Side-chain substitutions in a minibinder against a coenzyme A pathway enzyme

The site posed a mixed chemical problem: a helical face of small and hydrophobic residues lay beside an arginine-rich loop, with acidic groups at its edges. A binder had to cover the nonpolar surface while accommodating charges of both signs. The target was the phosphopantothenoylcysteine decarboxylase/phosphopantothenate--cysteine ligase of Micrococcales, possibly a single domain of it. All structures and changes in binding were computed, not measured.

Target sequence: MARLRPRRLGLARGHLLLVVTGALAARSAPDLVEAVRAWYPDVTVRVLVTEAAQRFVTPTLLRVASRQPVVGPGWTDGHDHAVPHRELAAWADVVLVYPASGNTTAKLAAGIGDCLALATVQDAECPVVLAPGPSPGFAGRRIHQDNVRRLRESGYLVLDPVPGRAASDGTVGPFTPPPPEDLLMAIAGAVLVADPV

Starting minibinder, 81 residues: SLRERVFGNGLSEEEIAYILFQEIIDALQEFLEKYGGKPPSEVKRELIRILRKIYKSYFEGDYKKVVEYYDEFEKVMEASQ

Modelled complex:
Amino acid sequence: MARLRPRRLGLARGHLLLVVTGALAARSAPDLVEAVRAWYPDVTVRVLVTEAAQRFVTPTLLRVASRQPVVGPGWTDGHDHAVPHRELAAWADVVLVYPASGNTTAKLAAGIGDCLALATVQDAECPVVLAPGPSPGFAGRRIHQDNVRRLRESGYLVLDPVPGRAASDGTVGPFTPPPPEDLLMAIAGAVLVADPV
Amino acid sequence: SLRERVFGNGLSEEEIAYILFQEIIDALQEFLEKYGGKPPSEVKRELIRILRKIYKSYFEGDYKKVVEYYDEFEKVMEASQ
Repeated sequence: MARLRPRRLGLARGHLLLVVTGALAARSAPDLVEAVRAWYPDVTVRVLVTEAAQRFVTPTLLRVASRQPVVGPGWTDGHDHAVPHRELAAWADVVLVYPASGNTTAKLAAGIGDCLALATVQDAECPVVLAPGPSPGFAGRRIHQDNVRRLRESGYLVLDPVPGRAASDGTVGPFTPPPPEDLLMAIAGAVLVADPV
Repeated sequence: SLRERVFGNGLSEEEIAYILFQEIIDALQEFLEKYGGKPPSEVKRELIRILRKIYKSYFEGDYKKVVEYYDEFEKVMEASQ
């Protein structure tokens, strides 16, 4: 049976902020953006990059995929906002950090907001979903697991590797990103769970 | 029934849980649309509570729990009609 995606993401204004950080899966971010826009034509994807992300993907590819200016990595790059981290956070109906590198995970867990991406994520009042970036070996380290636990306790939705896929066959491929459908499930679910009673 | 269609097809527990979870997302979105986003607050609260359990169970890989919570979700939906 076809592995379906949600018919809707449930975004009030259709605003998805994609934060791309420095891990190999960043190379797949343009394809993810194209898929989201094709599947959900009413969704606007804005992309915010860290400096480290640029080792794995170009802002040009992200701009082409999103049809939007790419924001960052500098505080004044790619936008006209006076207070960029607040305005980007307020613009988003959901933040997807894809991938969330081990460095990004650690800094968020420590409350460090020393770049536009981190400051924006921490200022978001909408759901924040972190897709895994570390290799399976590093993801298993106790210090990383402690960081993930702290983030979950703070209200972040930190995804593990696709639960059934990674666990079911035991295969660890080099830097296989989660399927887009699982990310979209996570987004739609996070938005529904956050909806006030 | 979706349950009958899903369980009879040789699918893995993960595949079944995924289909049920995806169906619950679509069903809850449709339910909210029916009421213009303002369903009876007690029903909405109960459905969201169940969704949180399904969400957690799915991403922790506890697919048996996803099925149990799907059955609970359906009961609440049926009772609300």

Residues below belong to the binder unless assigned to the target. The binder's second helix ran along target R3 to R8, M185 and L192, while its third covered target L157, L159, A186 to V193 and the C-terminal tail. Each variant was made from the working design, the best up to that point, and compared with it.

With R52I and Y55H, the predicted interface was about as good as that of the starting design. I52 still lay against target V193 but could not donate the arginine's hydrogen bond to its backbone. H55 kept the tyrosine's contacts with target L157, A186 and G189, including the bond to the A186 backbone, and lost A190. L11 also picked up target M1. The old bond from R52 seemed dispensable in this setting, but neither substitution was kept.

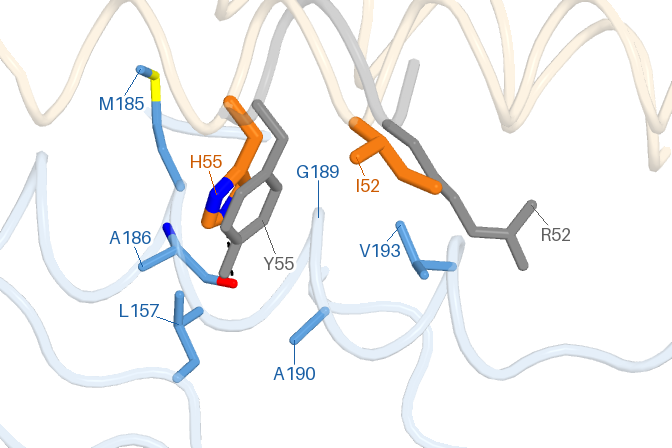
Y55H and R52I near target L157, A186, G189 and V193, with old side chains in gray, new ones in orange and target residues in blue. Here and below, any dashes link polar atoms that lie close in one sampled model; the text goes by what most predictions agree on, which may be fewer bonds.

D26Q with E33Q was expected to weaken binding. D26 had formed a salt bridge with target R7 and a hydrogen bond to its backbone, whereas Q26 only grazed the loop. Q33 traded a salt bridge with target R8 for a hydrogen bond to R7. E14 also lost its bridge to target R3, and Y18 some packing. Removing two negative charges beside so many arginines was the likely cost, and the pair was dropped.

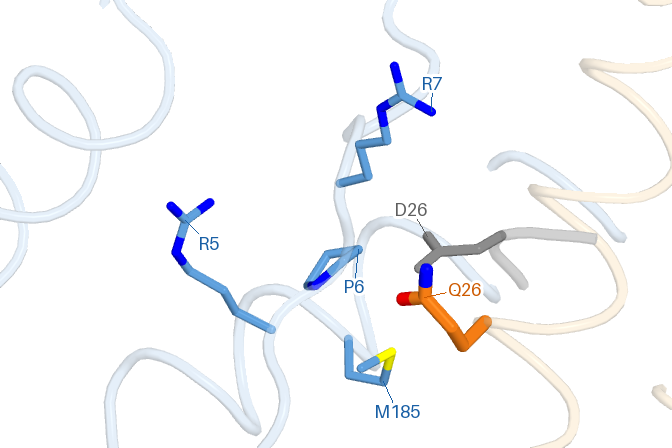
D26Q beside target R5, P6 and R7.

Under Q29D and E33D, predicted affinity fell sharply. Q29 had donated a hydrogen bond to the backbone of target R8 and rested against R8 and L192, while E33 paired with R8. The variant could not be placed reliably, so its contacts were unknown. Both side chains were shortened, and aspartate lacks glutamine's amide donor, so negative charge alone was apparently not enough here. The starting design remained.

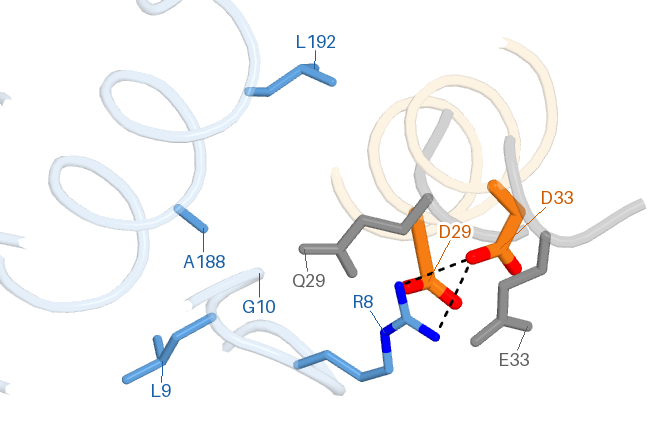
Q29D and E33D near target R8, L9 and L192.

The modelled interface for Y58S with F59L was far worse than that of the working design. Y58 had hydrogen-bonded to target R3, and F59 had covered target L159 and A186. No dependable binding arrangement emerged. Serine has little reach and leucine offers less surface than phenylalanine, so either lost ring could have mattered. Both rings were retained.

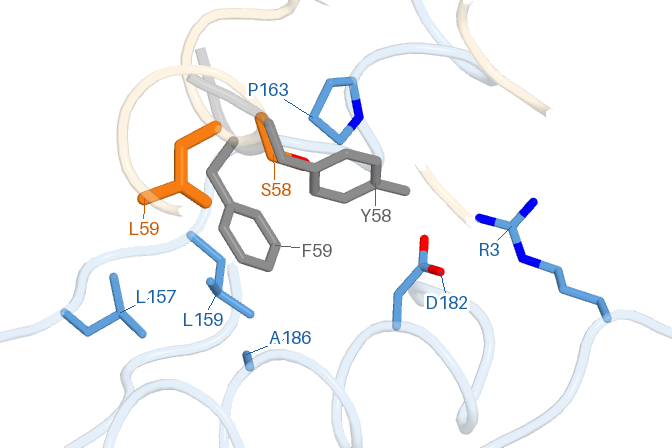
F59L and Y58S laid onto the earlier design's pose, near target R3, L159, D182 and A186.

There was reason to expect weaker binding from R45Q with Y58R. The pair replaced the arginine resting on target V197 and the tyrosine bonded to target R3, and the resulting position of the binder was uncertain. A positive charge facing target R3 may have been unfavorable, although the effect of R45Q could not be separated. The variant was set aside.

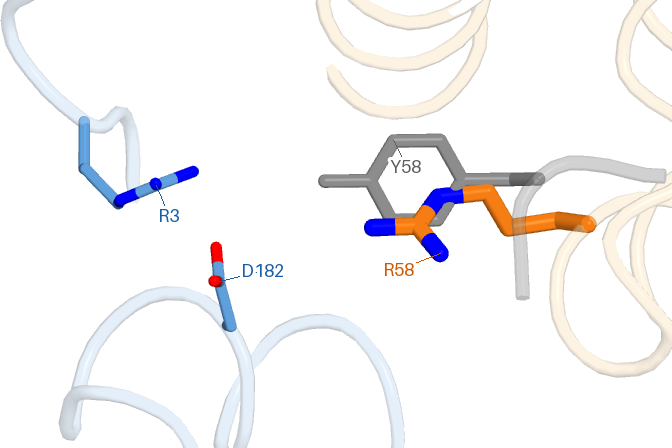
Y58R near target R3 and D182.

With I25M and E33I, affinity was predicted to decrease. M25 kept the isoleucine's contacts with target M185, A188 and L192, but exchanged P6 for G189. I33 touched target R8 without the glutamate's salt bridge, and K44 lost its hydrogen bond to the backbone of target P196. Since nonpolar coverage was largely preserved, the missing charge was a plausible cause. Neither change was kept.

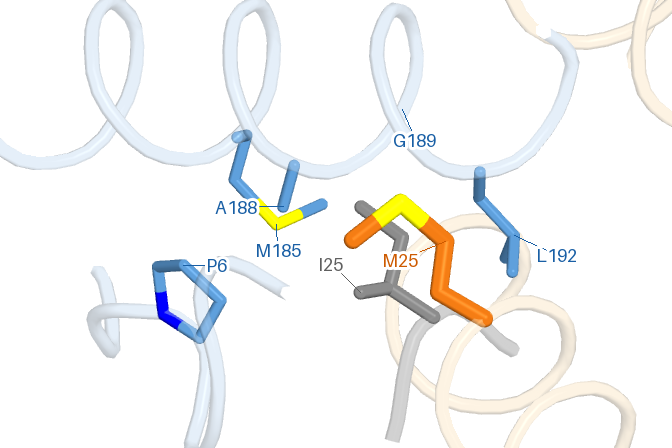
I25M among target P6, M185, A188, G189 and L192.

R45V with Y55F gave a computed interface roughly equal to that of the working design. V45 lay against target V197 as the arginine had. F55, lacking the hydroxyl, lost the bond to the backbone of target A186, but kept the tyrosine's packing and added target V193. Nonpolar contact appeared sufficient at both positions. The starting design stayed in place.

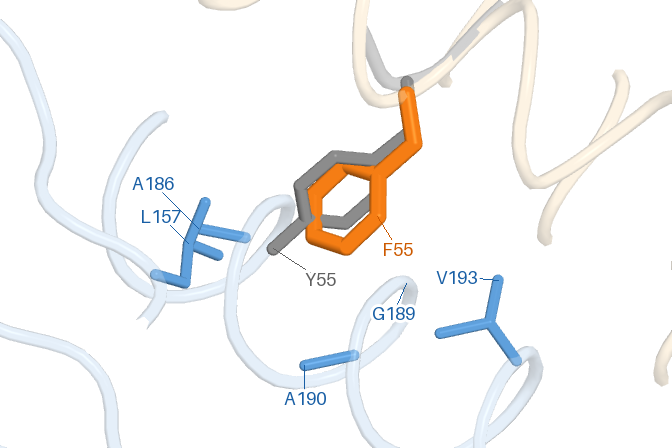
Y55F against target L157, A186, G189, A190 and V193.

E30D with E60Q was expected to make binding much stronger. E30 had made no persistent contact, whereas D30 formed salt bridges with both target R7 and R8. Position 60 had no lasting partner before or after. The shorter side chain probably held its carboxylate where both arginines could reach it, though E60Q was not tested separately. This variant became the working design.

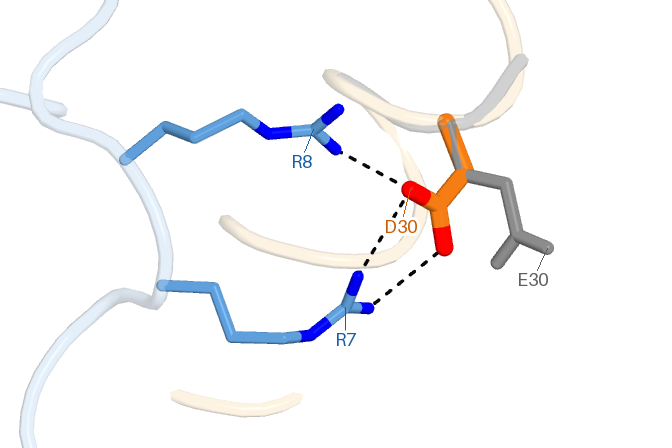
E30D beside target R7 and R8.

With K44R and Y55W, predicted affinity stayed about the same. K44 had paired with target D195 and bonded to the backbone of target P196, while R44 only brushed P196. W55 preserved the tyrosine's contacts and added target L159. E14 also came close to the like-charged target D182. Gains and losses may have offset each other, and the working design was unchanged.

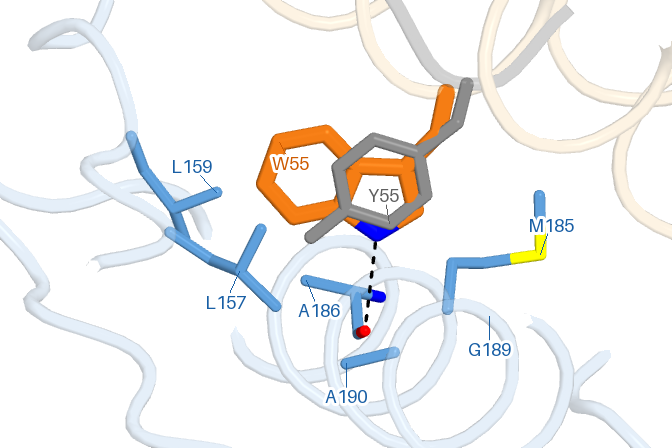
Y55W near target L157, L159, A186 and G189.

The predicted interface for Q22N with Y55L was better than that of the working design. N22 kept the contacts with target L4 and M185 but lost R5. L55 gave up target L157 and A186, including the backbone hydrogen bond, and sat against G189 and V193. E14 again approached target D182. These contacts did not explain the gain, though leucine is chemically suited to a nonpolar helix face. Both substitutions were carried forward.

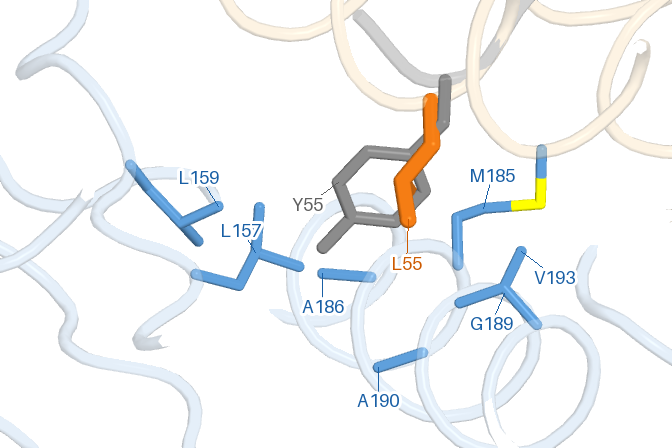
Y55L near target L157, A186, G189 and V193.

There was reason to expect much weaker binding from K44N with L51Y. N44 lost the lysine's hold on target D195, P196 and V197. Y51 kept the leucine's contacts with target L192 and V193 and added G189. Elsewhere E15 met target M1, but E14 lost target R3 and I25 lost target P6. Since contacts with the tail had been lost in the K44R variant without a net penalty, the bulky tyrosine may have contributed by displacing the helices. The pair was dropped.

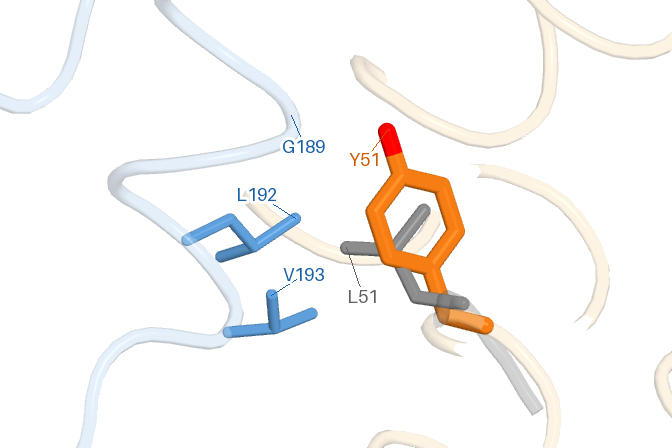
L51Y against target G189, L192 and V193.

Under Q29V and R52V, affinity was predicted to drop steeply. Valines could not supply the hydrogen bonds that Q29 and R52 had made to the backbones of target R8 and V193, and no trustworthy complex was obtained. The similar R52I had been tolerated alongside Y55H, while the Q29D variant had also fared very poorly, so suspicion fell mainly on position 29. The working design was retained.

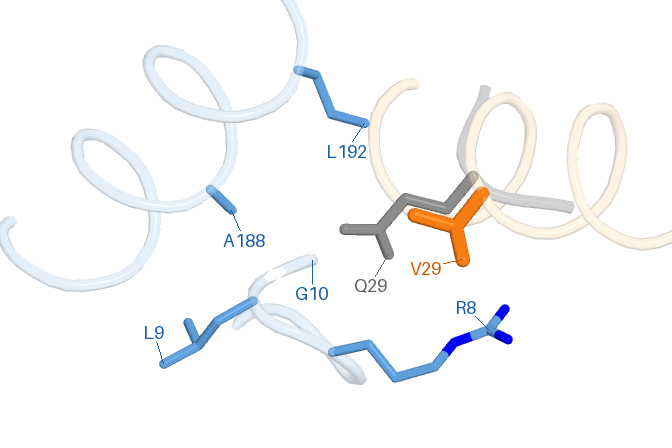
Q29V near target R8, L9 and L192.

L28R with E33K gave a modelled interface far worse than that of the working design. R28 still touched target L192, as the leucine had, and added hydrogen bonds to the backbones of L192 and A194. K33 lost the bridge to target R8 and found no stable partner. The binder shifted, gaining backbone bonds to target R5 and R7 but losing the contacts of E14 and Y18 with target R3. Added positive charge near a basic loop probably outweighed the new bonds, and the variant was discarded.

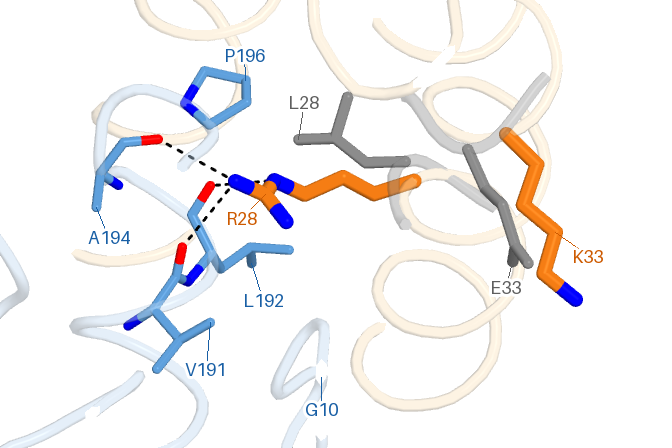
L28R and E33K near target L192, A194 and P196, with the old binder laid onto the new pose.

I25Q with I48R was expected to weaken binding greatly. Q25 bonded to the backbone of target R8 and kept L192, but lost the isoleucine's packing with P6 and A188. R48 scarcely reached target V193, which I48 had covered. The binder again shifted, making new polar contacts with target R5, R7 and R8 while losing the bridge from E14 to R3. Polar groups seemed poor replacements over this hydrophobic patch, and both isoleucines stayed.

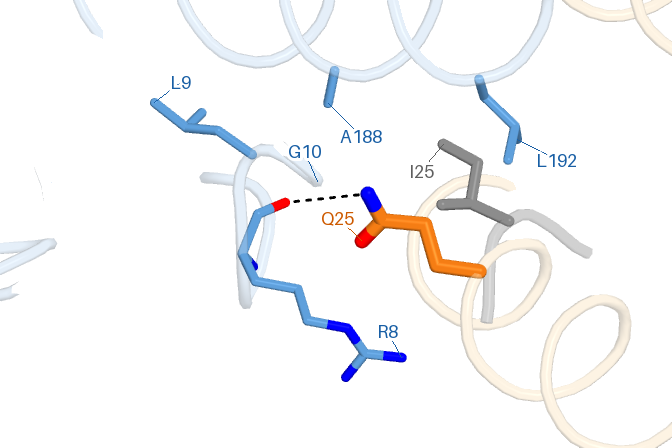
I25Q near target R8, A188 and L192, with the old binder laid onto the new pose.

With K56D and G61H, predicted affinity increased. Neither original residue had contacted the target consistently. D56 only skimmed target L157, but H61, in the loop after the third helix, lay against target D160 and V162 and hydrogen-bonded to the D160 backbone. F59 gained a backbone-to-backbone bond with target D160 and Q60 reached target R152, while I25 lost target P6. Extending the interface probably helped, though the charge reversal at 56 could also have contributed. Both substitutions were kept.

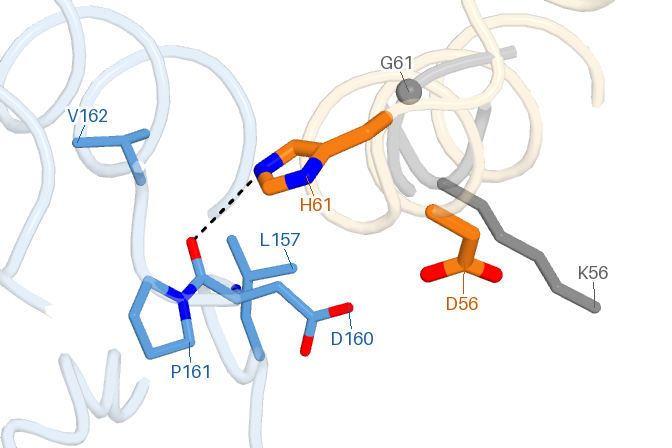
G61H and K56D near target L157, D160, P161 and V162.

That variant was the best overall, carrying Q22N, E30D, Y55L, K56D, E60Q and G61H. Its interface was modelled with confidence, and it was predicted to bind far better than the starting design.

Final sequence: SLRERVFGNGLSEEEIAYILFNEIIDALQDFLEKYGGKPPSEVKRELIRILRKILDSYFQHDYKKVVEYYDEFEKVMEASQ

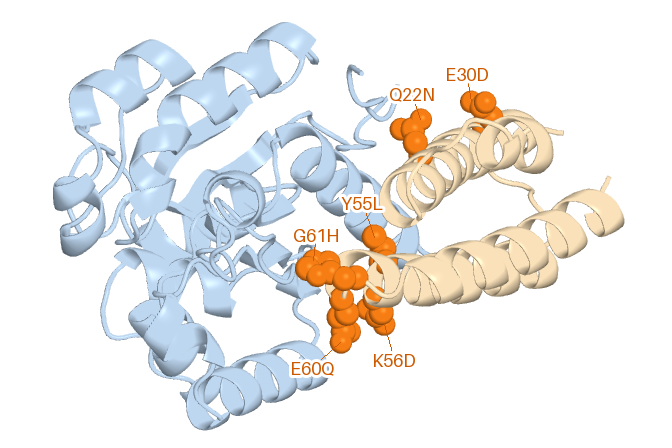
The final complex, with the target in pale blue, the binder in pale orange and side chains that differ from the start as orange spheres.

Because substitutions came in pairs, the preferences at single positions remained inferences. The predictions favored a nonpolar center, with F21, I25, L28, I48, L51 and L55 covering target M185 to V193. Position 55 accepted several rings, but the best design carried leucine. Along the basic loop they favored carboxylates at 26, 30 and 33, with aspartate at 30, and a glutamine at 29 to bond to the backbone of target R8. At the edges they favored keeping Y58 and F59 and placing a histidine at 61 beside target D160, while E14 and Y18 held the target's N-terminus and K44 its tail. Positions 45 and 52 appeared more forgiving. The predictions disfavored removing, reversing or shortening the acid at 33, replacing Q29, putting polar or oversized side chains in the center, and adding positive charge opposite the target's arginines.